Side-chain substitutions in a minibinder against a sensor histidine kinase

This site asks a binder to satisfy two kinds of chemistry at once: the backbone hydrogen-bonding groups along a strand edge, and a neighbouring helix where nonpolar side chains lie among hydroxyls and a carboxylate. It belongs to a two-component sensor histidine kinase from Planctomycetota, and the sequence used may represent a single domain.

Target sequence: MSHLWIDPNSCESLAILVESVASVLLTQNPAPICLEVDIDSSIKLPANPNQTVDLIRSMVIQAVAEMTDGGELTITAVDAPGGLELEVADTGRAVELRETRIPFAVAAVGARIHWQNCPQGGAAATVVFRPEQGAARIAA

Starting minibinder, 68 residues: YERPPLEKDGRRLYLFFVIKTDDPKHIEDMVEPKENLARALGLDVEIEYDKKERTLYIELYKRLGKNN

This is the structural model for those sequences.
């Protein structure tokens, strides 16, 4: 039985796939989390459907783990000249208090990831996907 | 924005989604998947678009006392 309400193999929109994957994960979470998504509907998946689902799932799980009493999860993406950037921001603990490890799903697509504190509290993880012109190496 | 009440008409708010978009196709494409999610989980769904704020609100409610 699928954990998604859409078929990822037939989904071309990153926005819709993010909304679908995150929705399922949040319905499984005991604490209330408000989901905000701001992703242009024209942005396509940055990797094959299964890799993209695994990446989204990994990032959401990490963020939700930092919001044990609930909070807000904000997911944005920008199709920049240097590559697609996918950001998952939460209202949880500061980066310095977290165990931030590069998810296998990020490494699997050759993307880079970095974390930073949000000015109003919480933290954001940003995945930067390779442009088609070259390969990016991930350093831990 | 104004958060929906936790309980409304014998239902308890389960999830609240705030989608920033002014793309009519994106808005239209969200309706059926969210209705399918709600149906799969036995939840009620209410969807409202605020054009001034360019924001789609989606509220999922758990029905109280349905299987008594």

At the start, the binder's first strand paired with the backbone of target Leu35 and Val37, while its first helix lay against the target helix bearing Ile16, Glu19 and Ser23. All structures and binding outcomes here were predicted by computation, and none was measured.

1. F17V replaced a phenylalanine in the binder's first strand that rested against target Ser23 and Leu35. With this substitution, the binder was predicted to bind far more tightly than the start, and it became the working design. Val17 kept the Leu35 contact, while binder Leu15 moved from target Thr27 to Ser23 and binder Met30 reached target Ile16. A compact, β-branched residue suits a strand and probably let the surfaces settle together better than the ring had.

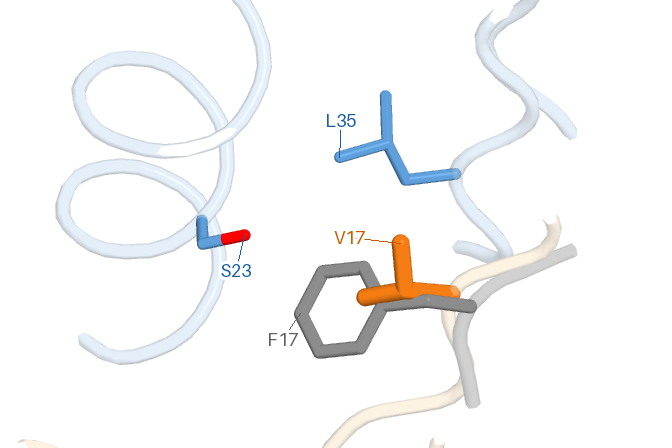
F17V beside target Ser23 and Leu35, with the old side chain in gray, the new one in orange and target residues in blue. Here and below, any dashes link polar atoms that lie close in one sampled model; the text goes by what most predictions agree on, which may be fewer bonds.

2. Y14V removed a first-strand tyrosine that lay against target Thr27 and hydrogen-bonded to its backbone. The predicted verdict was an improvement in binding, and the substitution was carried forward. Val14 still touched Thr27, without the hydrogen bond, and binder Leu15 regained contact there. Valine's strand preference and smaller bulk may have outweighed the lost bond.

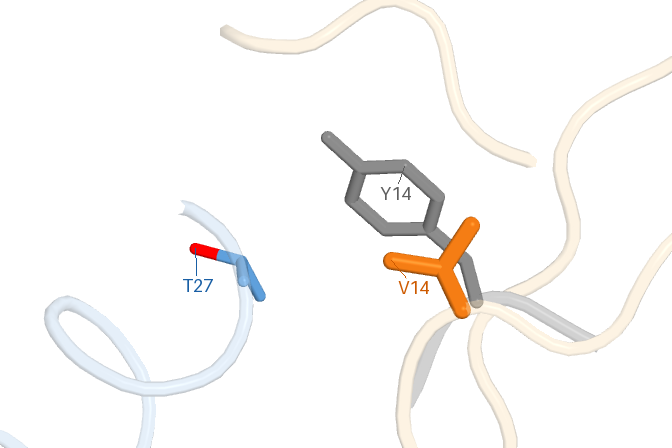
Y14V beside target Thr27.

3. I19R put arginine in place of a first-strand isoleucine that leaned on target Glu19. Computationally, this variant bound far less favorably than the working design and was set aside. Arg19 only grazed target Asp38 and Ile39, and the binder shifted, gaining contacts around target Pro32 and Cys34 while losing those at Ser23, Leu26 and Thr27. Despite the nearby acids, a long, charged side chain apparently could not fill isoleucine's place.

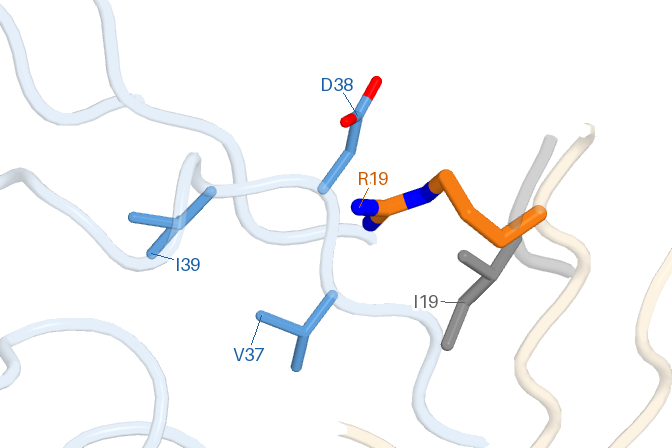
I19R with target Val37, Asp38 and Ile39, the old binder laid onto the new pose.

4. Y1M and L37V changed the binder's terminal tyrosine, which skimmed target Cys34, Glu36 and Glu72, and a first-helix leucine that touched target Trp5 and Ser23. Versus the working design, the pair was predicted to bind better, and both were kept. Met1 settled against Cys34 and Glu36, while binder Val37 retained Trp5 and released Ser23. Binder Leu15 also reached target Trp5, and binder Val17 reached target Glu19. Either substitution could have improved the fit, and this variant alone did not separate them.

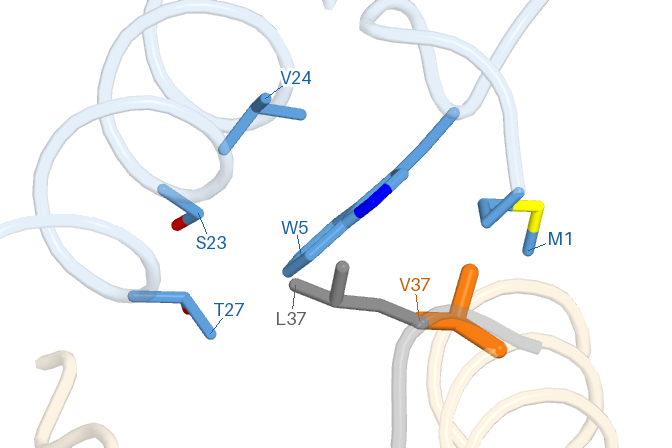
L37V with target Met1, Trp5, Ser23, Val24 and Thr27.

5. V17L lengthened the binder's strand valine that contacted target Glu19 and Leu35. The computed change in binding was a large decrease, so Val17 stayed. Leu17 held Leu35 but lost Glu19, and the salt bridge from binder Lys34 to that glutamate also disappeared. Together with the phenylalanine result, this suggested a tight space suited to a short, β-branched side chain.

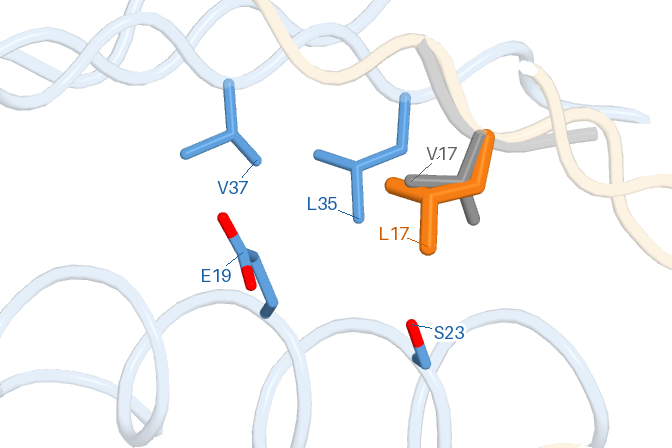
V17L with target Glu19, Ser23, Leu35 and Val37.

6. V37L restored leucine at the binder helix position where valine touched target Trp5. Once it was in place, the binder was predicted to hold the target more loosely, and valine was retained. Leu37 reached target Ser23 as well as Trp5, but binder Leu15 lost Trp5 and binder Val17 lost target Glu19. This reversal isolated a benefit of valine in this setting, perhaps because it left its neighbours room to approach the target.

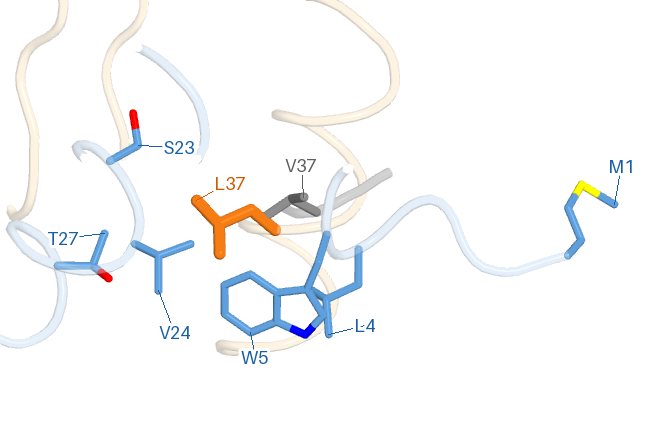
V37L with target Met1, Leu4, Trp5, Ser23, Val24 and Thr27.

7. V37L was next combined with V45I, changing the binder valine against target Trp5 and a second-strand valine with no lasting target contact. The modelled verdict was impaired binding, and neither was kept. Leu37 again touched Trp5 and Ser23, with much the same rearrangement around it, while Ile45 made no stable contact. The leucine seemed the likelier cause, given its effect alone.

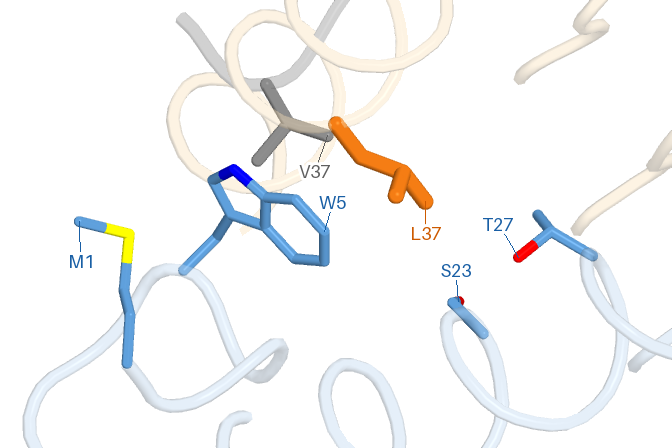
V37L with target Met1, Trp5, Ser23 and Thr27.

8. V14R, V17H and K20H altered the binder's first strand together. Val14 had touched target Thr27, Val17 had touched target Glu19 and Leu35, and Lys20 had paired with the backbone of target Val37 while resting on Asp38. In the computation, the variant bound far less favorably than the working design and was dropped. No reliable binding arrangement emerged, so new contacts could not be assigned. A polar ring at position 17 was a plausible liability, although its effect was not isolated.

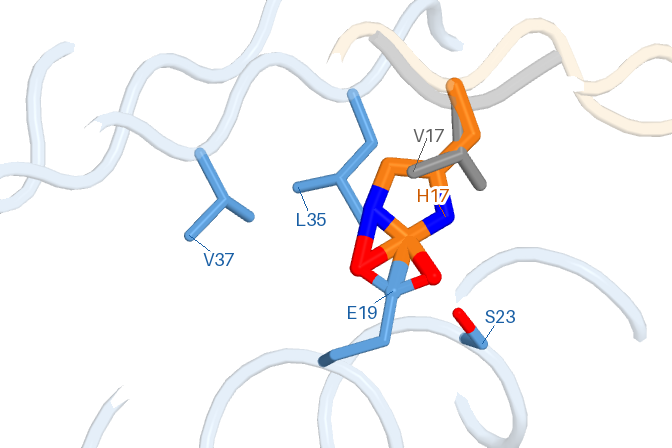
V17H with target Glu19, Ser23, Leu35 and Val37.

9. D23L replaced a binder loop aspartate that sat against target Ser41 and hydrogen-bonded to it. Relative to the working design, predicted binding was far worse, and Asp23 stayed. Leu23 scarcely reached the serine. Leucine resembles aspartate in shape but has no side-chain acceptor for a hydroxyl, so the loop probably lost a polar anchor.

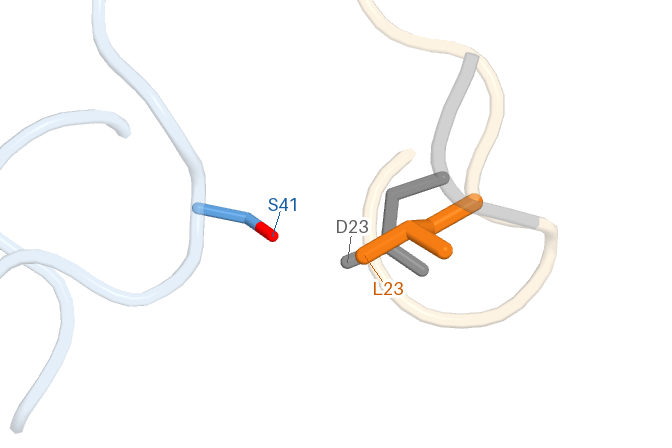
D23L beside target Ser41.

10. M30Q exchanged a first-helix methionine lying against target Glu19 for glutamine. The predicted effect on binding was a decrease, and Met30 was retained. Gln30 formed a hydrogen bond to Glu19, but binder Val17 lost that residue, and binder Leu15 and Leu41 lost target Trp5. The new bond may not have repaid the cost of taking an amide out of water and giving up methionine's nonpolar packing.

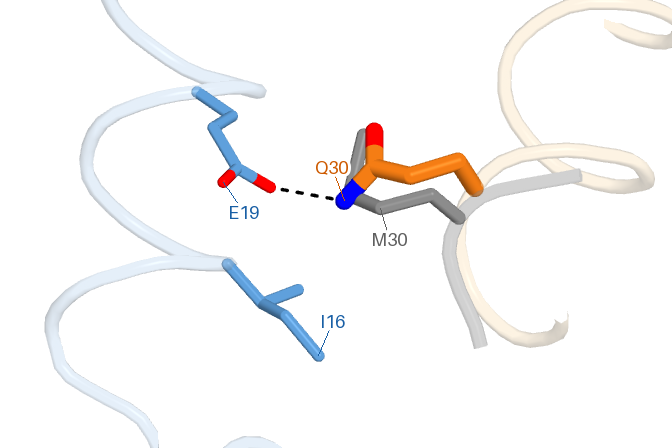
M30Q with target Ile16 and Glu19.

11. P33F, K34F and V37L changed the binder's first helix, where Pro33 had no persistent target contact, Lys34 formed a salt bridge with target Glu19, and Val37 touched target Trp5. With all three introduced, the binder was predicted to bind more tightly, and this became the working design. Phe33 spread across target Trp5, Ile6 and Ser20, Phe34 met target Ser23, and Leu37 touched only Trp5. The salt bridge was gone, but binder His26 hydrogen-bonded to Glu19. Since V37L alone had been unfavorable, the gain probably involved the added aromatic surface, which may also have changed how leucine fitted. Neither phenylalanine was tested separately.

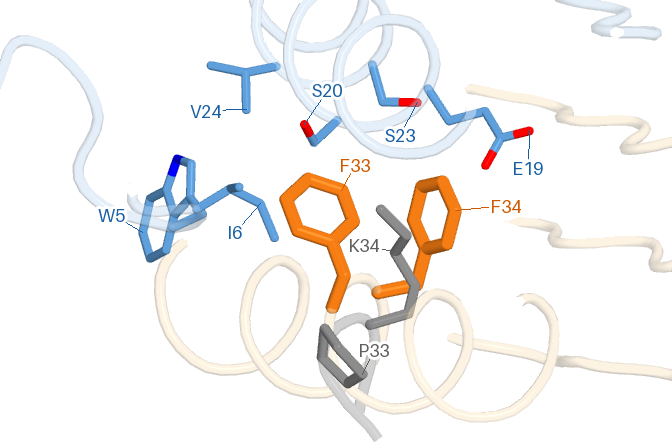
P33F and K34F with target Trp5, Ile6, Glu19, Ser20, Ser23 and Val24.

12. L6I and K20H replaced a binder loop leucine that brushed target Pro32 and the strand lysine that contacted target Val37 and Asp38. Against the working design, the variant was predicted to bind about equally well and was not adopted. Binder Ile6 stayed marginal, while His20 preserved the backbone pairing and Asp38 contact and added a hydrogen bond to target Glu36. That bond brought no evident gain, possibly because water competed for the same groups.

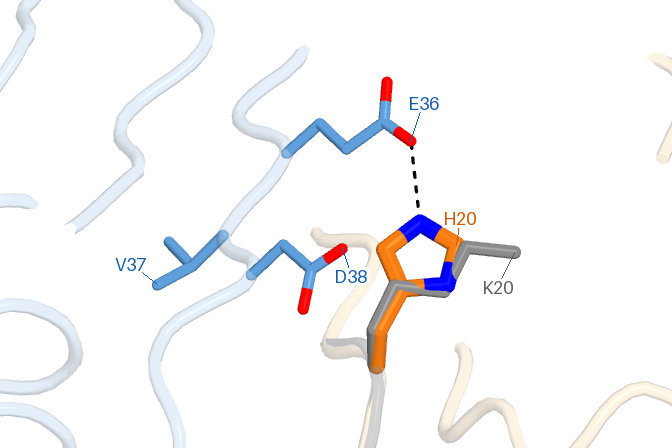
K20H with target Glu36, Val37 and Asp38.

13. E28R and E32A removed two glutamates from the binder's first helix, neither in sustained contact with the target. Computed binding showed essentially no change, and the working design stood. Arg28 and Ala32 also failed to engage the target, so the added net positive charge was probably too remote to matter.

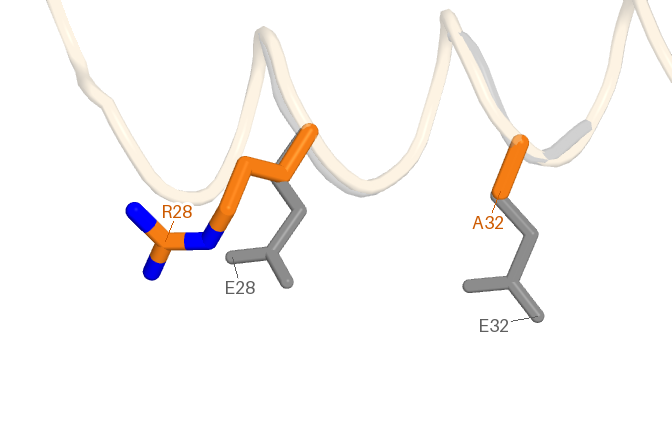
E28R and E32A, with no target residue close enough to be drawn.

14. V18S replaced a binder strand valine that paired with the backbone of target Leu35 and Val37 and rested on Glu36. With serine in place, the binder was expected to bind much as before, and Val18 stayed. Ser18 preserved all these contacts, and binder Arg3 gained one with target Cys34. This position seemed to contribute mainly through its backbone.

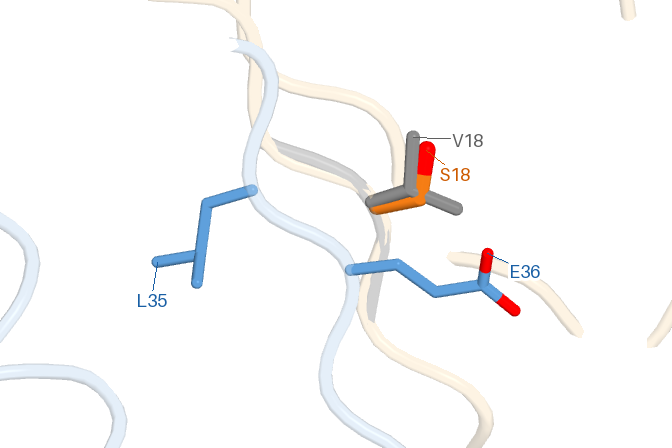
V18S with target Leu35 and Glu36.

15. V18W, K20S and L37W changed two binder strand residues, which paired with the target backbone and touched Glu36 and Asp38 respectively, and the helix leucine against target Trp5. The predicted verdict was weaker binding, and none was carried forward. Trp18 and Ser20 maintained the strand contacts. Trp37 left Trp5 for target Ser23, Val24 and Thr27, and binder Leu41 lost Thr27. Crowding by the indole at position 37 was a reasonable explanation, though the three effects were not separated.

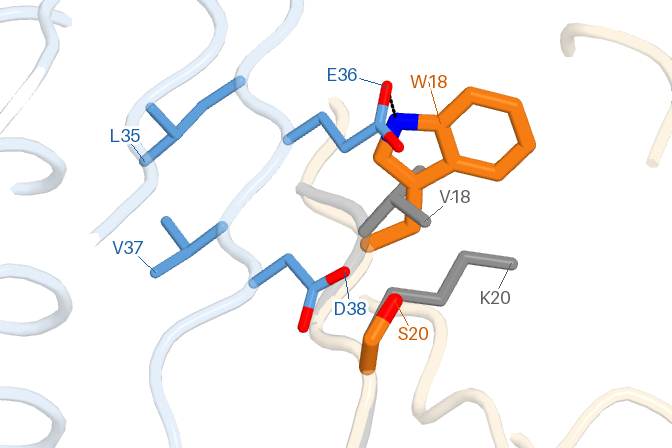
V18W and K20S with target Leu35, Glu36, Val37 and Asp38.

16. D29A shortened a first-helix aspartate that by then only grazed target Ile16. Computationally, the variant bound comparably to the working design, which was left unchanged. Ala29 made similarly faint contact, suggesting that the carboxylate contributed little at this edge of the interface.

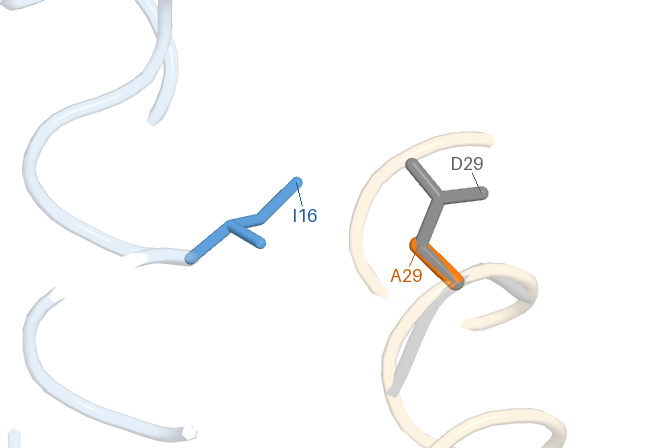
D29A beside target Ile16.

The best design overall was variant 11, predicted to bind far better than the start and modelled with a confident interface. It carried Y1M, Y14V, F17V, P33F and K34F, with position 37 back at its original leucine.

Final sequence: MERPPLEKDGRRLVLFVVIKTDDPKHIEDMVEFFENLARALGLDVEIEYDKKERTLYIELYKRLGKNN

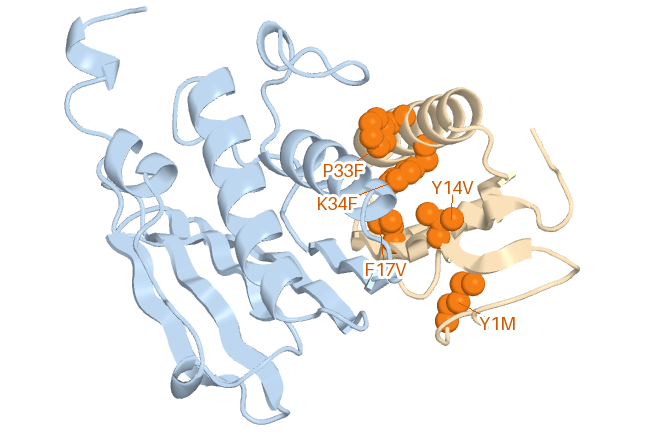
The whole final complex, with the target in pale blue, the binder in pale orange and side chains that differ from the start as orange spheres.

For this target, the predictions favored a binder strand that paired through the backbone of positions 16, 18 and 20 with target Leu35 and Val37. Side chains at 18 and 20 allowed some variation, whereas those toward the target helix were more demanding: valine was preferred at 14 and especially 17, and isoleucine at 19. Asp23 supplied a hydrogen bond from the binder loop to target Ser41.

On the binder helix, the predictions favored nonpolar coverage: Met30 against target Ile16 and Glu19, and Phe33 and Phe34 together spanning target Trp5, Ile6, Ser20 and Ser23, with binder His26 providing a polar partner for Glu19. Binder position 37 did best as an aliphatic residue against Trp5, valine without the phenylalanines, while leucine was accommodated alongside them.

The predictions argued against larger side chains at binder position 17, arginine at 19, leucine at 23, glutamine at 30 and, less certainly, tryptophan at 37. An added hydrogen bond or a distant change in charge was not enough to improve predicted binding, which appeared to depend more on side chains that fitted the available space.